# Reading an antibody interface: an Fv against a DUF3717 protein

The target is a DUF3717 domain-containing protein from Burkholderiaceae, and the sequence used here may be just one domain of it.

Target sequence: MSTFTIADLEVAINHCLARQPSETNCLPSDASKLGDVYGSMIWAKQDSRSIETLSVDEQAAFIRWRII

The site is mostly helical. One stretch includes I6, A7, E10, I13, N14 and L17, and another runs from A31 through D36, Y38 and G39 to I42 and W43. A loop then supplies K45, Q46 and D47. The binder is an antibody Fv.

Starting design: VH: QVQLVESGGGVVQPGRSLRLSCAASGFSIRYLAVHWVRQAPGKGLEWVAVIIGDGSNKYYADSVKGRFTISRDNSKNTLYLQMNSLRAEDTAVYYCARPSLESGEFVWGFLIWGQGTMVTVSS VL: DIQMTQSPSTLSASVGDRVTITCRASQSVDKDLAWYQQKPGKAPKLLIYKASSLLSGVPLRFSGSGSGTEFTLTISSLQPDDFATYYCQQDYDGTTFGQGTKVEIK

Co-folded model of the target and the binder:
């Protein structure tokens, strides 16, 4: 499992939020899950984090919306 | 471009209320951290409040707890600061500010600032 | 709250001087410290974050150093454009600013 940065996560959140609610693959729960991870990283001043520390659902959401 | 624009400042009497707005453009404020920072005339910067994540995480400076409420309206891409029970010591320019990406890196400092809106509390 | 104390409060210097501003935290803030420049009537401008990371577009004469409780901002050769007030800011636990250092150019 690789690490991701808070920049990678912000990009993923913005990617998810750019989709219309009626567009495929952008679910409100994905934005909420990634937002919770983002908030925890901001509060803890984390620059990066292991994907393994995320819940299964959070990992899936990040992988769906990350941009490589 | 990425921009923050504050509005809603003015002159009010002590004990009154005022609501500030911070309009964002070029990015979405949903699930991102945006802060209020204030500066009294001729004085230094004072952090005021932040809203983070889904909006359930709100934090305030001790000097404003119980009087100020931070909130946002995601449909308008706008942050608010509701200021109740205003005091002379609340007189300041109020800025909204956030960290942001710069050239693909996350900049932890407050990279993006609005121009500020002036609040004057006087009898 | 973590208190941030800057010194000096005001300094006067000539163009070309090396200027050093110190910021001291009441407890360790690791490297979670930023420096800002502010000119009258304008919003603060970020110079340095994470104690020593220089923001793109900031002149190379600016540098930051330190960790834990003591930090410095250095201007290696003061220029007329550097007349301003400078603030340090920790974001390790909450957010607090130093009281500011006004740099006056003779």
């Amino acid at each position: 499992m690789s690490t991701f940065t808070i920049a990678d996560l912000e990009v993923a959140i913005n990617h998810c939020l750019a989709r219309q609610p009626s567009e495929t693959n952008c679910l409100p729960s994905d934005a909420s899950k990634l937002g919770d991870v983002y908030g925890s990283m901001i509060w803890a001043k984390q620059d990066s984090r292991s994907i393994e520390t995320l819940s299964v659902d959070e990992q899936a959401a990040f992988i769906r919306w990350r941009i490589i | 471009q990425v921009q923050l624009v504050e509005s809603g400042g003015g002159v009010v009497q002590p004990g009154r209320s005022l609501r500030l707005s911070c309009a964002a453009s070029g990015f979405s404020i949903r699930y991102l951290a945006v802060h209020w920072v204030r500066q009294a005339p001729g004085k230094g910067l004072e952090w005021v409040a932040v809203i983070i994540g889904d909006g359930s995480n709100k934090y305030y400076a001790d000097s404003v707890k119980g009087r100020f409420t931070i909130s946002r309206d995601n449909s308008k891409n706008t942050l608010y600061l509701q200021m109740n029970s205003l005091r002379a010591e609340d007189t300041a320019v109020y800025y909204c500010a956030r960290p942001s990406l710069e050239s693909g890196e996350f900049v932890w400092g407050f990279l993006i600032w609005g121009q500020g809106t002036m609040v004057t509390v006087s009898s | 709250d973590i208190q941030m104390t800057q010194s000096p409060s005001t300094l006067s210097a000539s163009v070309g001087d090396r200027v050093t501003i110190t910021c001291r935290a009441s407890q360790s803030v690791d490297k979670d410290l930023a420096w800002y420049q502010q000119k009258p009537g304008k919003a603060p401008k970020l110079l340095i974050y994470k104690a020593s990371s220089l923001l793109s577009g900031v002149p190379l004469r600016f540098s930051g150093s330190g960790s834990g409780t003591e930090f410095t901002l250095t201007i290696s050769s003061l220029q007329p454009d550097d007349f301003a007030t400078y603030y340090c800011q920790q974001d390790y636990d909450g957010t607090t600013f130093g009281q500011g250092t006004k740099v006056e150019i003779k």

Numbering is sequential along each chain. Binder residues are labelled VH or VL, and residues without a chain label belong to the target. Each variant is compared with its parent, the best design so far. All structures and binding effects described here are computed, and none is measured.

## 1. VH D54L + G104S

When you put VH D54L + G104S into the binder, predicted affinity holds. VH D54, in CDR-H2, sits close to the like charge of D36, whereas leucine lies against S32 and D36 without that repulsion. In CDR-H3, VH S104 only grazes A7, as the glycine did. Removing a repulsion sounds useful, but the pair brings no net gain, and the starting design remains the parent.

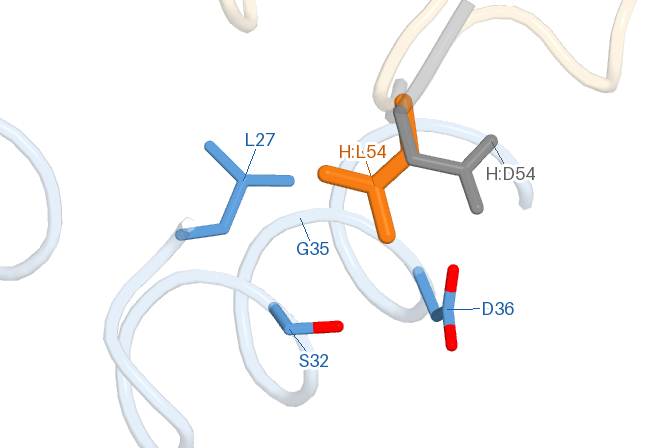
VH D54L beside target S32, G35 and D36, with the old side chain in gray, the new one in orange and target residues in blue. Dashes in these pictures mark polar contacts in a single prediction; a bond that most other predictions lack is treated as absent in the text.

## 2. VH L101F

The VH L101F change is predicted to be neutral for binding. The leucine, in CDR-H3, rests against A7 and E10. The variant cannot be placed reliably on the target, so we cannot say what the larger ring touches. The leucine stays.

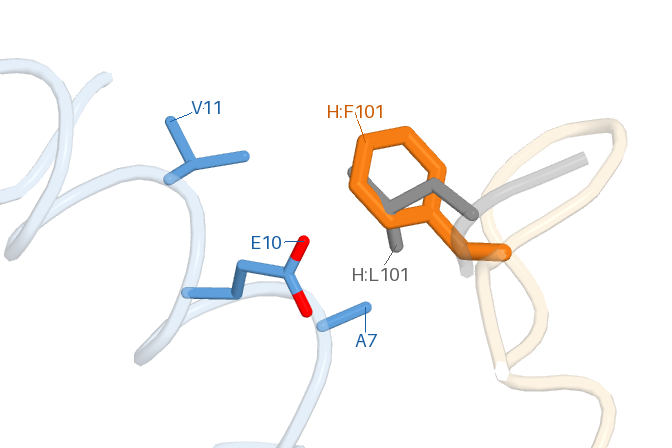
VH L101F with target A7, E10 and V11.

## 3. VH F106K

The predicted binding verdict on VH F106K: worsened. VH F106, also in CDR-H3, presses its ring against I6 and I42. The lysine variant has no dependable pose, but a flexible, charged side chain is plausibly a poor partner for these hydrophobic residues. The mutation is dropped.

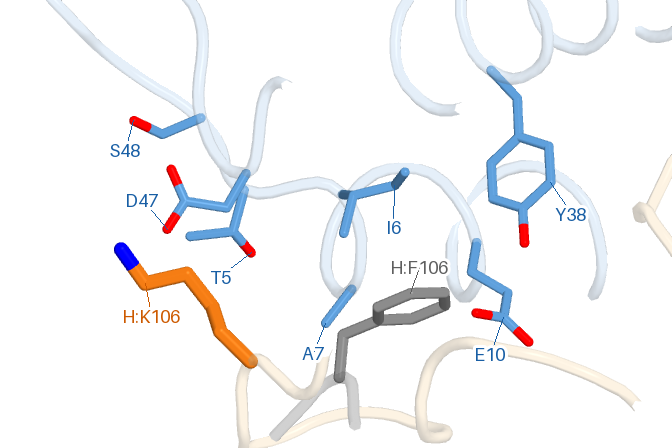
VH F106K among target I6, A7, E10, Y38 and D47.

## 4. VH Y59V

VH Y59V against the parent is a tie in predicted binding. The CDR-H2 tyrosine leans on W43, and the smaller valine still reaches it. This suggests that a nonpolar contact serves here with or without an aromatic ring. With nothing gained, the tyrosine is retained.

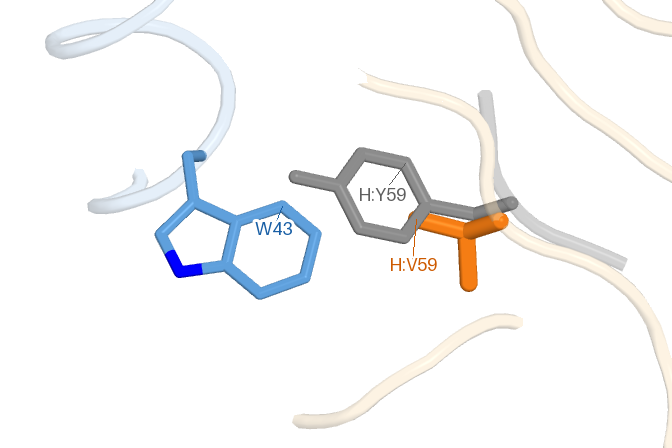
VH Y59V next to target W43.

## 5. VH S28Y

Carrying VH S28Y, the binder is expected to bind much as the parent does. The serine in CDR-H1 hardly reaches L17, while tyrosine settles against it. Notice that an added contact need not improve a design, perhaps because this one lies at the edge of the site. The parent is unchanged.

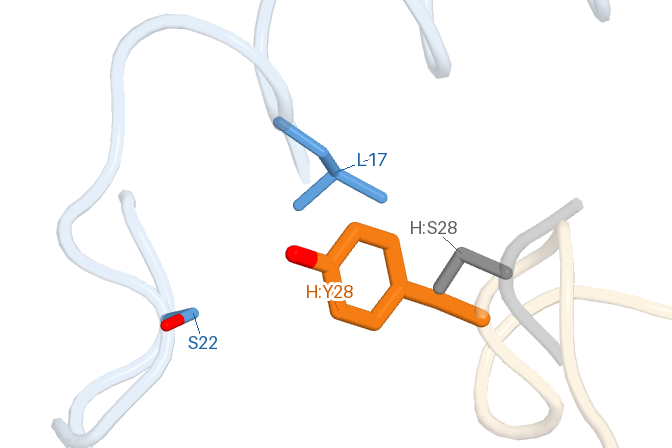
VH S28Y near target L17 and S22.

## 6. VH L32P + VL D91N

Predicted binding after VH L32P + VL D91N is weaker. In the parent, VH L32 of CDR-H1 contacts E10 and Y38. VL D91 of CDR-L3 lies against K45 and forms a backbone hydrogen bond with it.

The variant's pose is uncertain. Proline could distort CDR-H1, and asparagine removes a negative charge beside a lysine, but we cannot apportion the blame. Neither mutation is kept.

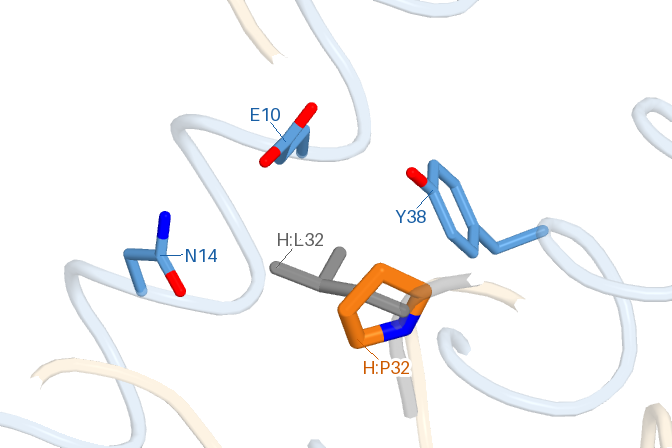
VH L32P with target E10, N14 and Y38.

## 7. VH F106I

When you put VH F106I into the binder, predicted affinity falls. Isoleucine is hydrophobic, like the phenylalanine that meets I6 and I42, yet no trustworthy pose emerges. Hydrophobicity alone therefore seems insufficient, and the reach and flat shape of the ring may matter too. We keep the parent.

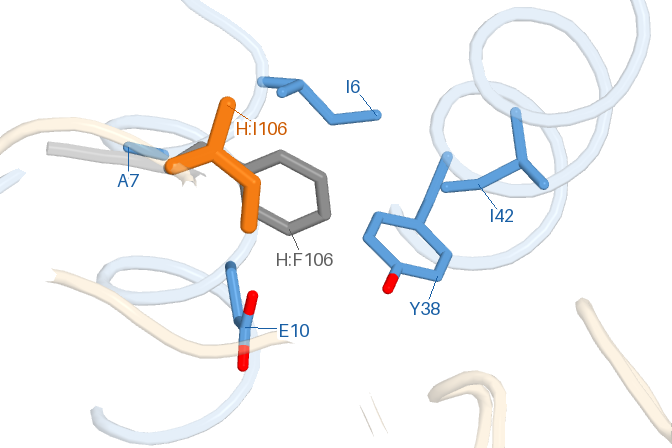
VH F106I among target I6, A7, E10, Y38 and I42.

## 8. VH G55R

The VH G55R change is predicted to help binding. The CDR-H2 glycine has no consistent contact with the target, and arginine just brushes D36. So light a contact does not fully explain the gain, although a positive charge may ease the close approach of VH D54 and target D36. This variant becomes the parent.

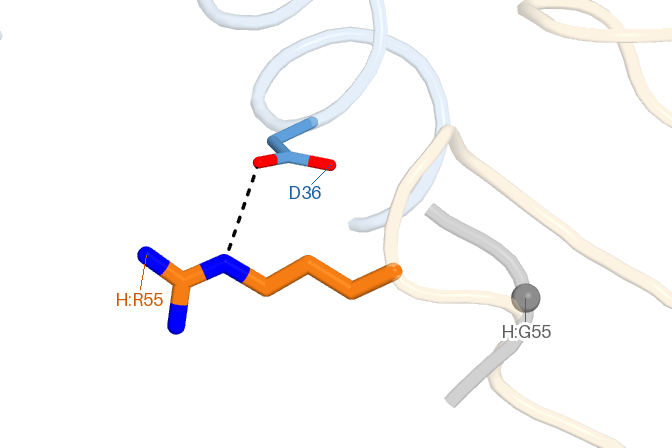
VH G55R near target D36, with the old binder superimposed on the new pose.

## 9. VH F106L

The predicted binding verdict on VH F106L: worsened. In the new parent, the phenylalanine touches A7 and Y38 as well as I6 and I42. The leucine variant cannot be positioned with confidence. As with isoleucine, a smaller aliphatic side chain probably fails to fill the space the ring occupies, and the mutation is discarded.

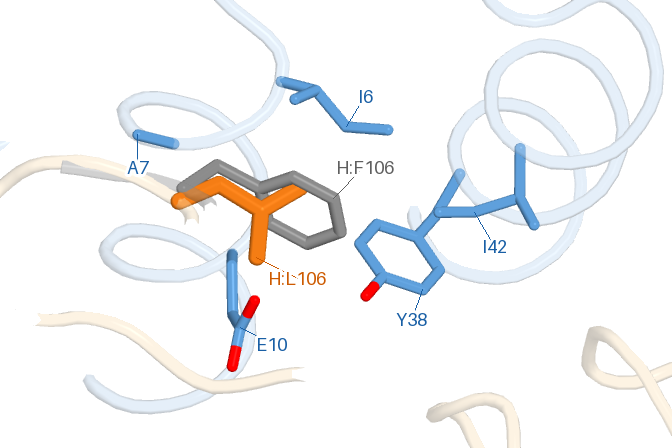
VH F106L among target I6, A7, E10, Y38 and I42.

## 10. VL K50Y

VL K50Y against the parent gives the advantage in predicted binding to the parent. The lysine, in CDR-L2, forms a salt bridge with D47 in the target's loop. Tyrosine cannot supply that positive charge, which is a reasonable explanation, though the variant's pose is too uncertain to confirm it. The lysine stays.

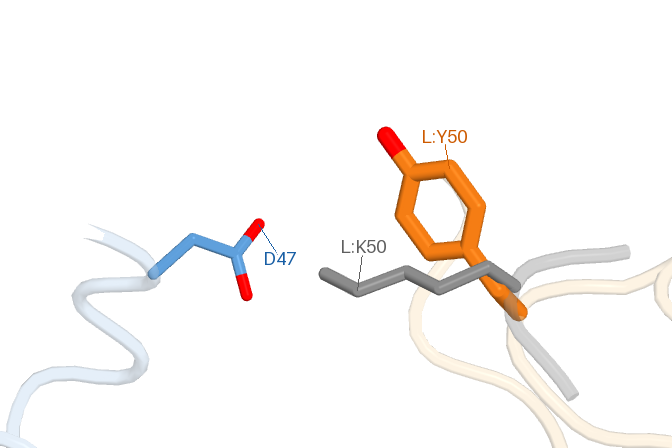
VL K50Y beside target D47.

## 11. VH L101Y + F106Y

Carrying VH L101Y + F106Y, the binder is predicted to be weaker than the parent. The original side chains together cover I6, A7, E10, Y38 and I42, and the variant yields no reliable arrangement. Each tyrosine brings a hydroxyl that may be costly to bury, and VH position 101 also gains bulk. Either mutation could be responsible, and both are dropped.

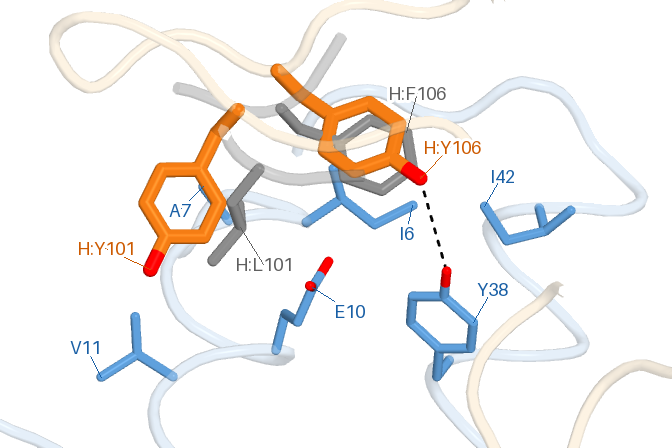
VH L101Y + F106Y with target I6, A7, E10, V11, Y38 and I42.

## 12. VH W108F + VL D91Y

Predicted binding after VH W108F + VL D91Y is weaker. VH W108, in CDR-H3, spans I6, I42, K45, Q46 and D47, and hydrogen bonds to D47. Phenylalanine is smaller and lacks the indole NH, while VL D91Y replaces the acid beside K45 with a bulky neutral ring. Both are plausible costs, but the pose is unresolved and their effects are not separated. The parent stands.

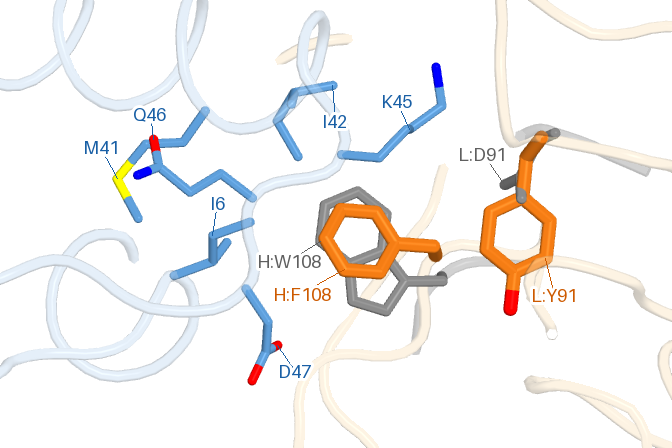
VH W108F + VL D91Y with target I6, I42, K45, Q46 and D47.

## 13. VH F106I

When you put VH F106I into the present parent, which carries VH G55R, predicted affinity falls. The ring that meets I6, A7, Y38 and I42 is gone, and the model again finds no dependable placement. The preference for phenylalanine thus holds in both backgrounds, and it stays.

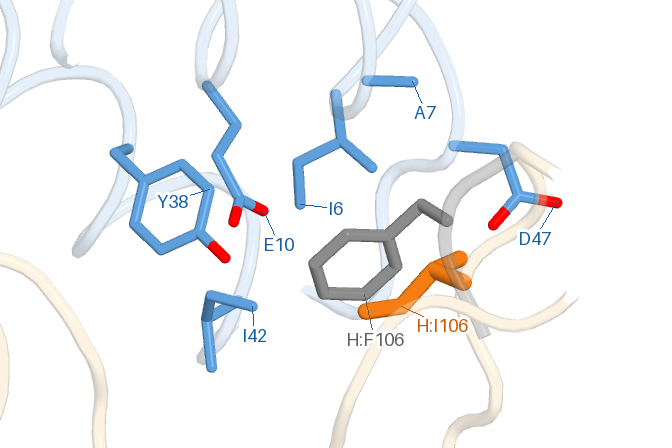
VH F106I with target I6, A7, E10, Y38, I42 and D47.

## 14. VH L32F

The VH L32F change is predicted to help binding. Phenylalanine keeps the leucine's contacts with E10 and Y38 and extends to I13. We can infer that there is spare room here, which a larger hydrophobic side chain fills while retaining the existing neighbors. The new parent carries VH G55R + L32F.

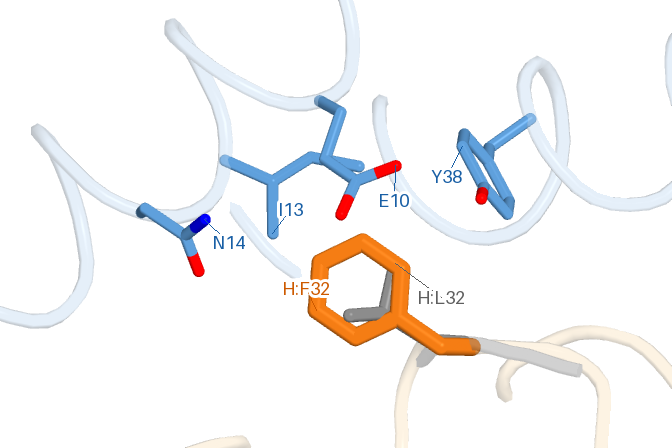
VH L32F among target E10, I13, N14 and Y38.

## 15. VH I52L + VL V29I

The predicted binding verdict on VH I52L + VL V29I: greatly improved. In the parent, VH I52 of CDR-H2 meets G39 and W43, and leucine adds I42. VL position 29, in CDR-L1, makes no lasting target contact as either valine or isoleucine.

Other contacts shift too. VH A33 now touches I42, VH V50 touches W43, and VL D91 trades its backbone hydrogen bond with K45 for a salt bridge. Leucine's different branching may let the Fv sit more snugly on this helix, but an indirect effect of VL V29I cannot be excluded. Both mutations go forward.

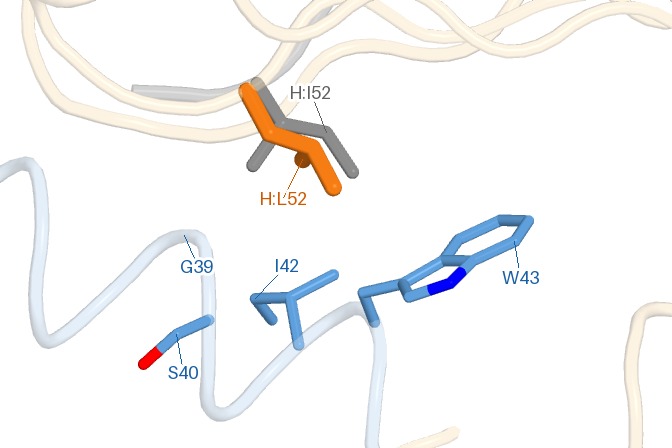
VH I52L with target G39, S40, I42 and W43.

## 16. VH W108H

VH W108H against the parent gives the advantage in predicted binding to the parent. Histidine preserves the hydrogen bond to D47 but loses tryptophan's packing against I6, I42 and the K45 to D47 loop. VH F106 also loses touch with Y38. The hydrogen bond is apparently not enough without the broad indole surface, so tryptophan is retained.

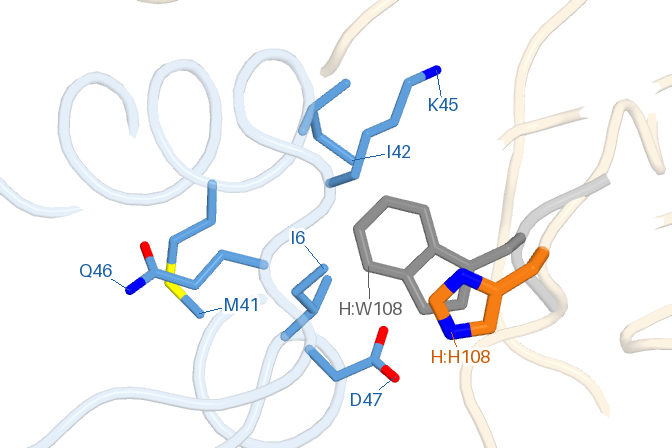
VH W108H with target I6, I42, K45, Q46 and D47.

## 17. VH W108H + VL T95W

Carrying VH W108H + VL T95W, the binder is predicted to be weaker than the parent. Histidine again keeps only the hydrogen bond to D47. In CDR-L3, VL T95 only skims K45, whereas the new tryptophan lies against W43 and K45.

VL K50 regains a salt bridge with D47 that the parent lacks, but VH V50 leaves W43. VL D91 gives up its packing and salt bridge with K45 for a backbone hydrogen bond. The added contacts do not appear to make up for the losses, and neither mutation is kept.

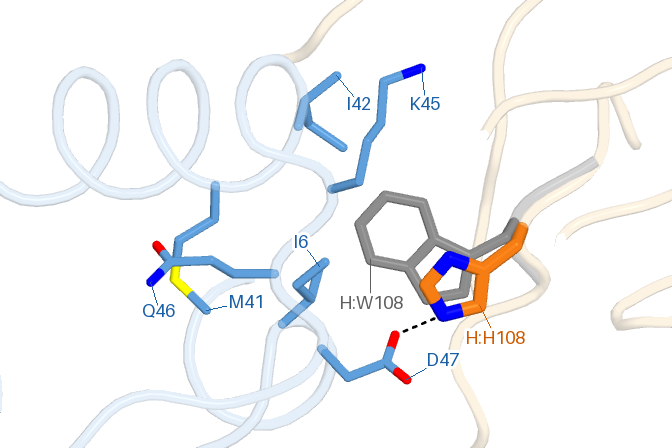
VH W108H in the double variant, with target I6, I42, K45, Q46 and D47.

## 18. VH R98Y + F106L

Predicted binding after VH R98Y + F106L is much weaker. VH R98, in CDR-H3, forms a salt bridge with E10, which tyrosine scarcely reaches. VH L106 contacts D47 instead of I6, A7, Y38 and I42.

E10 loses its packing with VH L101 but gains a backbone hydrogen bond with it and a hydrogen bond with VH S100. VL K50 again pairs with D47. VH F106L was unfavorable alone in an earlier parent, so the lost salt bridge cannot be assigned the whole drop. The parent is kept.

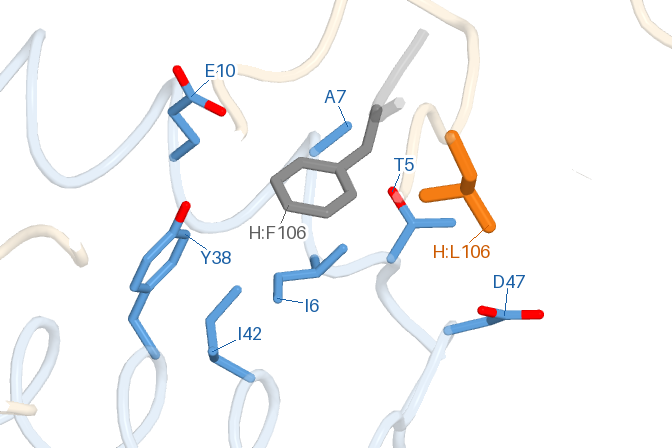
VH F106L in the double variant, with target I6, A7, E10, Y38, I42 and D47.

## The resulting design

The best design is variant 15, which carries VH L32F + I52L + G55R and VL V29I. It is predicted to bind far better than the start, and its interface is modelled with confidence.

Final design: VH: QVQLVESGGGVVQPGRSLRLSCAASGFSIRYFAVHWVRQAPGKGLEWVAVILGDRSNKYYADSVKGRFTISRDNSKNTLYLQMNSLRAEDTAVYYCARPSLESGEFVWGFLIWGQGTMVTVSS VL: DIQMTQSPSTLSASVGDRVTITCRASQSIDKDLAWYQQKPGKAPKLLIYKASSLLSGVPLRFSGSGSGTEFTLTISSLQPDDFATYYCQQDYDGTTFGQGTKVEIK

In this model, VH R55 forms a full salt bridge with D36, VH D54 hydrogen bonds to S32, and VH F32 also reaches N14.

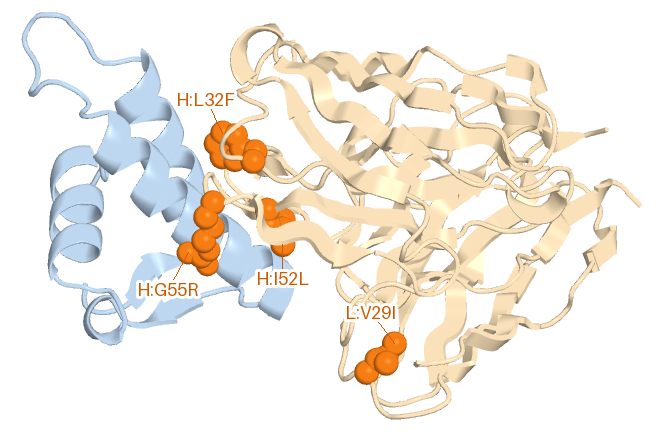
The whole final complex, with the target in pale blue, the binder in pale orange and the side chains that differ from the start as orange spheres.

## What this target wants from a binder

The predictions favor large rings over the hydrophobic surface around I6, Y38 and I42: phenylalanine at VH 106, tryptophan at VH 108 with its hydrogen bond to D47, and phenylalanine at VH 32 reaching toward I13. Leucine at VH 52 appears to suit G39, I42 and W43, although it was tested only together with VL V29I.

Around this core, the models favor complementary charges, with VH R55 at D36, VH R98 at E10 and VL D91 at K45. Of these, only VH R55 was tested alone. Lysine is also preferred to tyrosine at VL 50, even though its salt bridge is absent from the final model.

The changes to avoid, on these predictions, are aliphatic or charged replacements for VH F106 and a smaller ring at VH 108. Extra bulk at VH 28 or VH 101 offers no predicted gain, while VH 59 tolerates a smaller nonpolar residue.